Mutating a minibinder against a tail completion protein

The target is a tail completion protein, or possibly one domain of it: MNYQSIRAKLEAPLLTTYNSQIPQIPVYFDNVTAVPPDPPKEYVRVNITFGLTTEPTLDGSLDYARGALIVRCFAPKGSGPARCQQMIALAKQVIDILNSTRKTSNSTYVRVGQITGPSFQAPENFPHFVGRIDASWQASAK

The starting binder has 63 residues: SMSEEERYKKAILEAARIIVDADDADEELLEEIEKLIEEKGLKNFSALLKLLKEILDIIDEHN

The site is a largely helical face of the target, with loops at its edges. Binder helix 1 runs along the target from Q4 to I22, while helix 3 reaches target K9, P13, T16, T17, L90, Q93 and I97. All structures and binding effects here are computed predictions, not measurements. Every mutation is in the binder, and each mutant is compared with the parent sequence, the best design up to that point.

What does A11N do? In helix 1, A11 rests against target T16 and shares a backbone hydrogen bond with it. The mutant is a better predicted binder and becomes the parent sequence. N11 hydrogen-bonds to target S20 and the backbone of N19, while binder R7 loses its bond to the S20 backbone. The amide probably helps by reaching polar partners that a methyl group cannot.

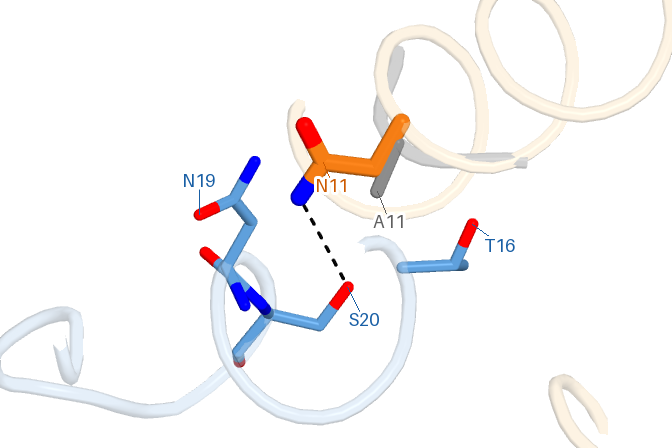
A11N near target T16, N19 and S20, with the old side chain gray, the new one orange and target residues blue. The close-ups each come from a single predicted structure, whose polar contacts are dashed; a bond that most other predictions lack is treated as absent in the text.

What happens with E14Q? E14, in helix 1, has no lasting contact with the target. The score is essentially unchanged, and the parent sequence stays. Q14 only grazes target L15 and N19, so its charge seems to matter little, although binder N11 gains a backbone bond to target T16.

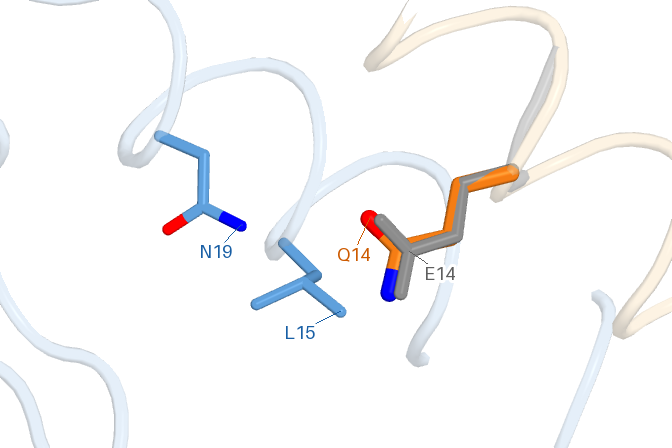
E14Q beside target L15 and N19.

How does R7F/I19T/F45L fare? In helix 1, R7 skims target N19, S20 and I22, and I19 lies against target A8, K9 and A12. F45, in helix 3, covers target T17 and L90. The result is a large predicted loss. F7 meets target S20 and Q24, but T19 keeps only K9, L45 keeps only T17, and binder A15 leaves target A12. Reduced nonpolar coverage is a plausible cause, though no single mutation can be blamed.

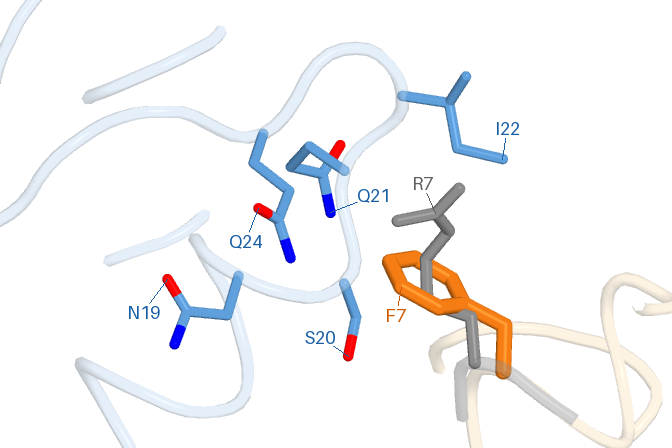
R7F with target N19, S20, Q21, I22 and Q24.

Does E61H change the prediction? E61, near the end of helix 3, brushes target T104. The mutant scores about level and is set aside. H61 settles against T104, but this contact at the rim apparently adds little.

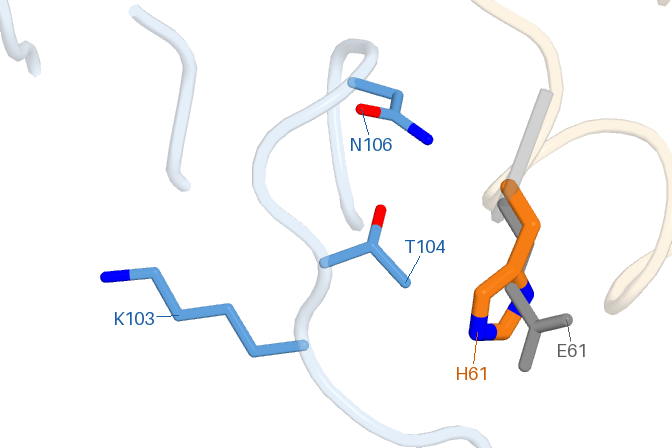
E61H next to target K103, T104 and N106.

What about L48H? L48, in helix 3, sits against target T16. The modelled interaction gets weaker. H48 keeps that contact and hydrogen-bonds to target T17, and binder N11, A15 and L56 also gain contacts. These additions do not explain the loss, but a partly buried histidine may cost more to strip of water than its bond repays.

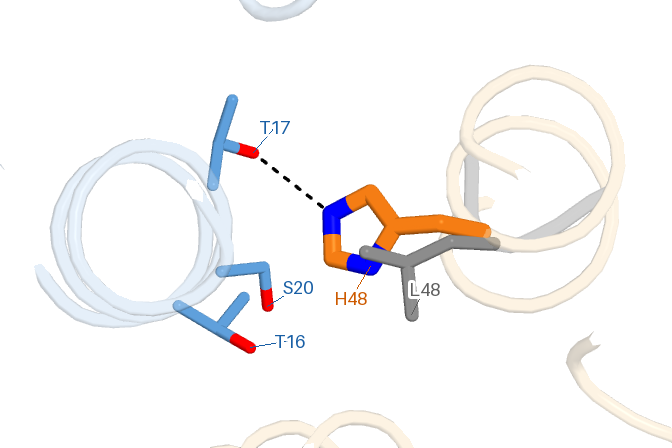
L48H with target T16, T17 and S20.

What follows from D60N? D60, in helix 3, forms salt bridges with target K9 and R102. The mutant is superior by the score, so the parent sequence now carries A11N/D60N. N60 hydrogen-bonds to target K9 and makes a backbone hydrogen bond with S107. Binder L56 and D57 now reach target T101, and D57 bonds to the R102 backbone. The neutral amide may let helix 3 sit closer to this loop, outweighing the lost salt bridges.

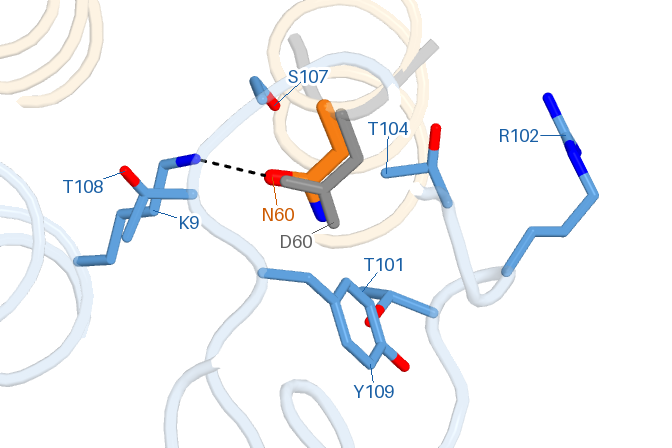
D60N among target K9, T101, R102, T104, S107, T108 and Y109.

How does L52A compare? L52, in helix 3, contacts target P13 and I97. Predicted binding hardly moves, and the parent sequence is kept. A52 makes only a glancing contact with I97, which suggests that leucine's bulk is dispensable here.

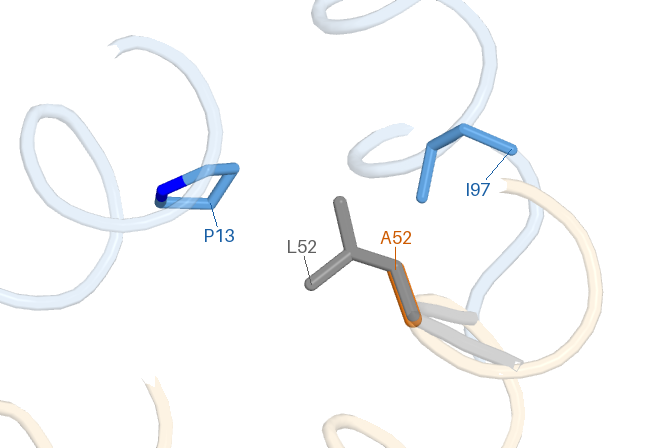
L52A facing target P13 and I97.

What is the effect of I12N? I12, in helix 1, has only a faint contact with target T16. The mutant is a far poorer predicted binder. N12 is just as marginal, but the binder shifts on the target, and its R7 loses hydrogen bonds to the backbone of target N19 and Q21. Isoleucine may support the binder's own helical bundle, a job ill suited to polar asparagine, which also favors helices less.

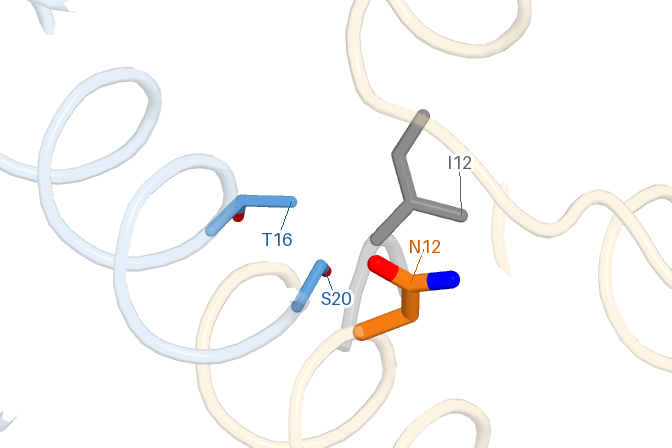
I12N near target T16 and S20.

What does L56T bring? L56, in helix 3, leans on target T101. The modelled interaction gets much weaker. T56 still touches T101, but binder D57 loses its salt bridge and side-chain packing with target R102. Threonine is shorter, more polar and branched close to the backbone, so it may disturb how the helix meets the loop.

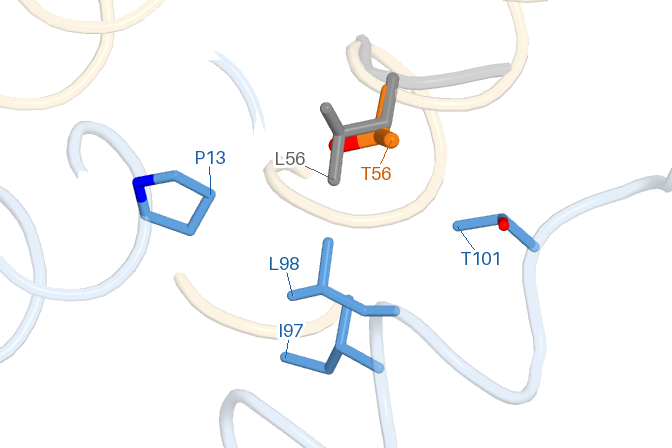
L56T with target P13, I97, L98 and T101.

And L52Q? The parent's L52 lies against target P13 and I97. This mutant is greatly inferior by the score. The prediction cannot place it reliably on the target, so no new contacts can be described. Since alanine is tolerated, the likely trouble is a polar amide in a nonpolar spot.

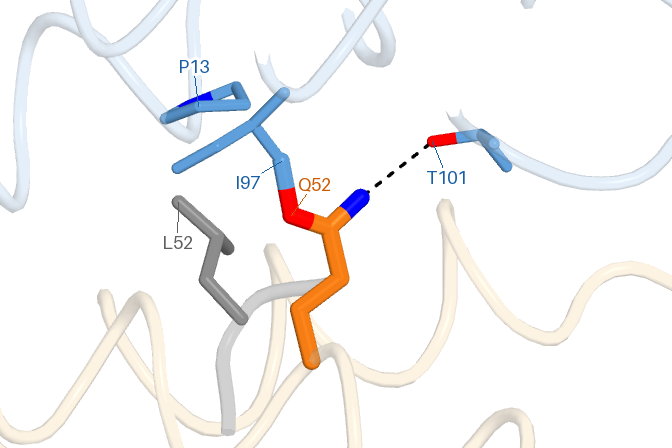
L52Q with target P13, I97 and T101.

Where does E4Q/N11L/L56M land? E4, in helix 1, touches target I22, N11 hydrogen-bonds to target N19 and S20, and L56 contacts target T101. The prediction is about even, so the mutations are not kept. Q4 has no stable partner, L11 lies against N19 and S20 without the bonds, and M56 reaches target K9 and L98. Binder A15 loses target A12. Leucine and methionine look acceptable in this combination, but gains and losses could be cancelling.

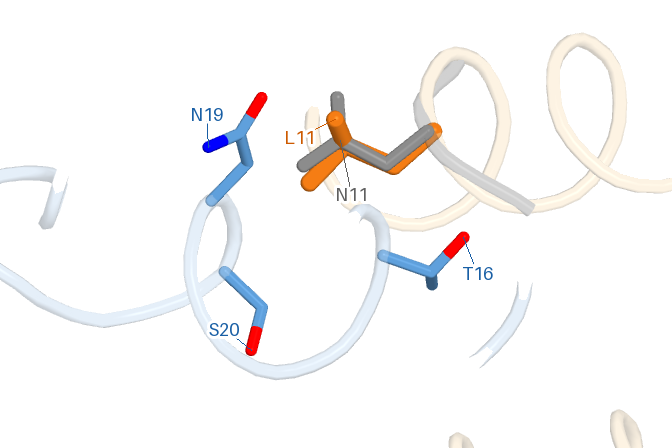
N11L beside target T16, N19 and S20.

What comes of A22M? A22, in helix 1, nestles against target Q4 and has a backbone hydrogen bond with target N2. The outcome is a predicted loss. M22 keeps both and adds target A8, and binder D23 presses against target S5, but binder I18 loses target A12. The longer side chain may nudge helix 1 out of position.

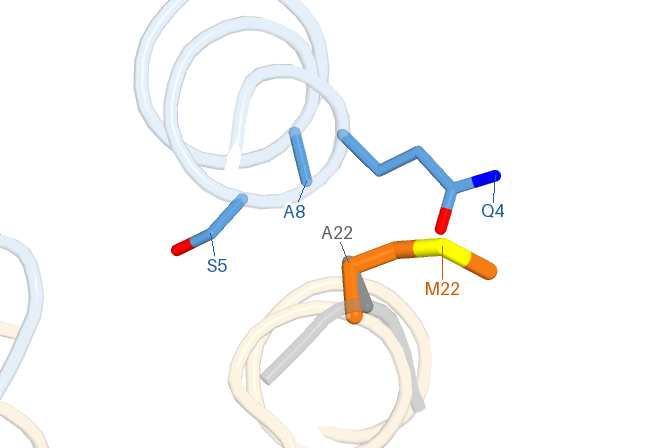
A22M with target Q4, S5 and A8.

How does R7K/D57E/E61D perform? In this parent sequence, R7 hydrogen-bonds to the backbone of target N19, S20 and Q21. D57, in helix 3, contacts target T101 and forms a salt bridge and a hydrogen bond with R102, while E61 skirts the same loop. The score stays much the same, and the parent sequence stands. K7 keeps the bonds to N19 and Q21, and E57 preserves the contacts of D57. D61 gains a salt bridge to R102 and a backbone bond with target N106. Every charge is conserved, which may explain the even result.

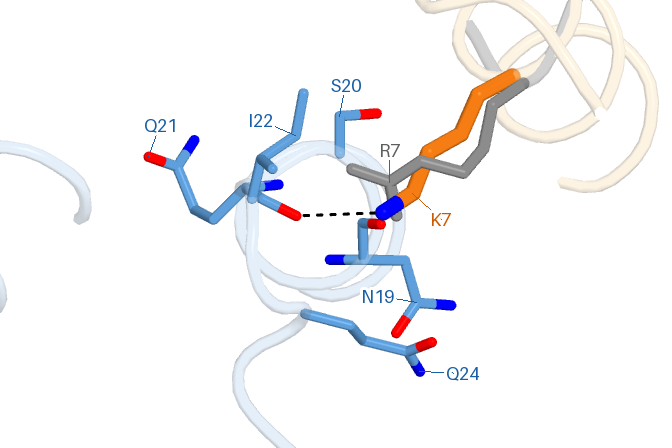
R7K with target N19, S20, Q21, I22 and Q24.

What does D57E do alone? D57 pairs with target R102 and rests on T101. There is no clear predicted change, and the parent sequence remains. E57 makes the same contacts, while binder K53 reaches T101 and is no longer close to the like charge of R102. Either acid appears to serve.

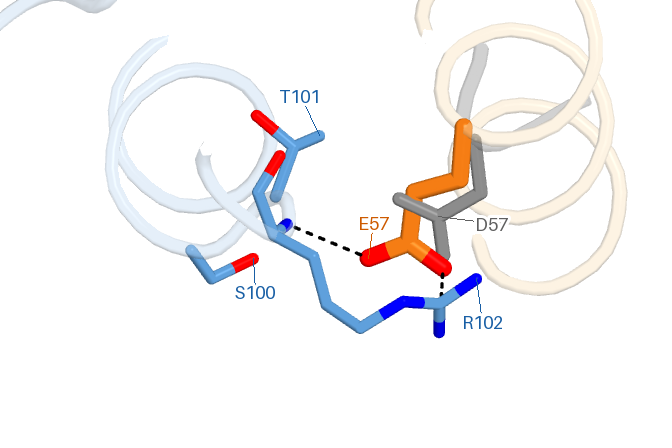
D57E near target S100, T101 and R102.

What is the result of I19A? I19 spans target A8, K9 and A12. The mutant is a poorer predicted binder. A19 hardly reaches even A8, although binder I12 gains contact with target T16. The small target alanines probably leave a shallow hollow that needs a larger nonpolar side chain to fill it.

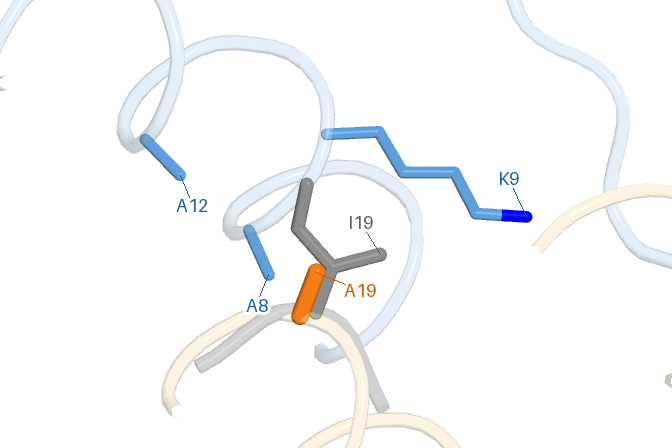
I19A facing target A8, K9 and A12.

How does R7I/A15G/D23E turn out? All lie in helix 1. R7 bonds to the target backbone from N19 to Q21, A15 touches target A12, and D23 has a hydrogen bond to target S5 and a salt bridge to K9. This is a predicted gain, and the mutant becomes the parent sequence. I7 trades the hydrogen bonds for contact with target I22, and G15 only skims target A12 and T16. E23 keeps the bonds of D23 and also lies along K9, while binder I12 meets T16. A snugger fit of the helix is plausible, but the credit cannot be divided among the mutations.

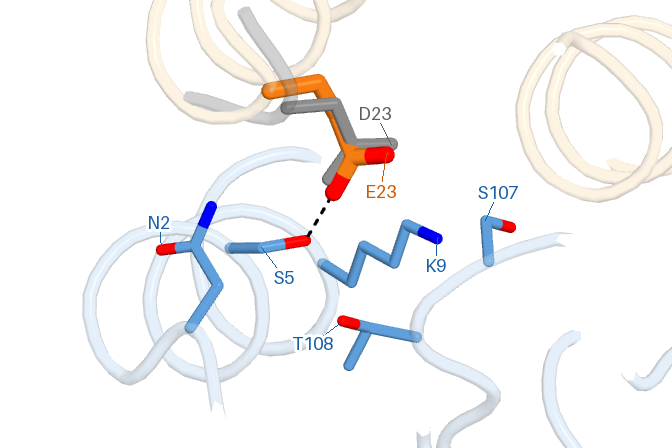
D23E with target N2, S5, K9, S107 and T108.

The best design overall carries R7I/A11N/A15G/D23E/D60N. It is a far better predicted binder than the start, with a confidently modelled interface: SMSEEEIYKKNILEGARIIVDAEDADEELLEEIEKLIEEKGLKNFSALLKLLKEILDIINEHN

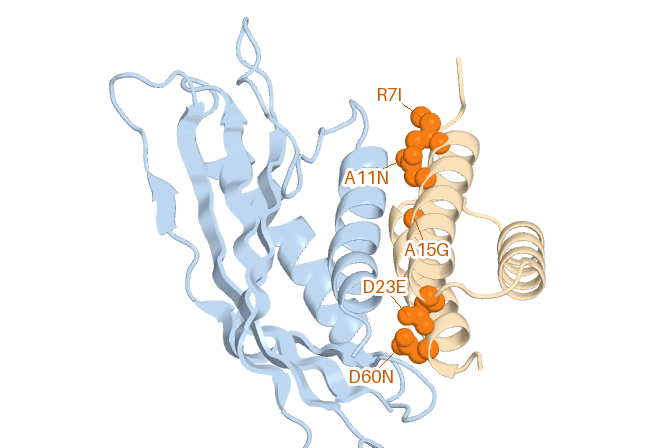
The final complex, with the target pale blue, the binder pale orange and side chains that differ from the start as orange spheres.

Against this target, the predictions favor a nonpolar center with polar edges. Binder I19 covers target A8, K9 and A12, L48 meets target T16, and L56 meets target P13 and T101. Position 52 accepts leucine or alanine, and position 12 does better with isoleucine than asparagine. Binder F45 and L49 extend the interface to target L90 and I97, though neither is tested alone.

At the edges, the predictions favor asparagine at binder position 11, facing target N19 and S20, and at position 60, facing target K9 and S107. Either acid at 57 pairs with target R102. I7, G15 and E23 are supported only as a set, and positions 14 and 61 seem tolerant. The changes to avoid are the polar replacements tried at 12, 48, 52 and 56, shrinking 19 to alanine, and enlarging 22 to methionine.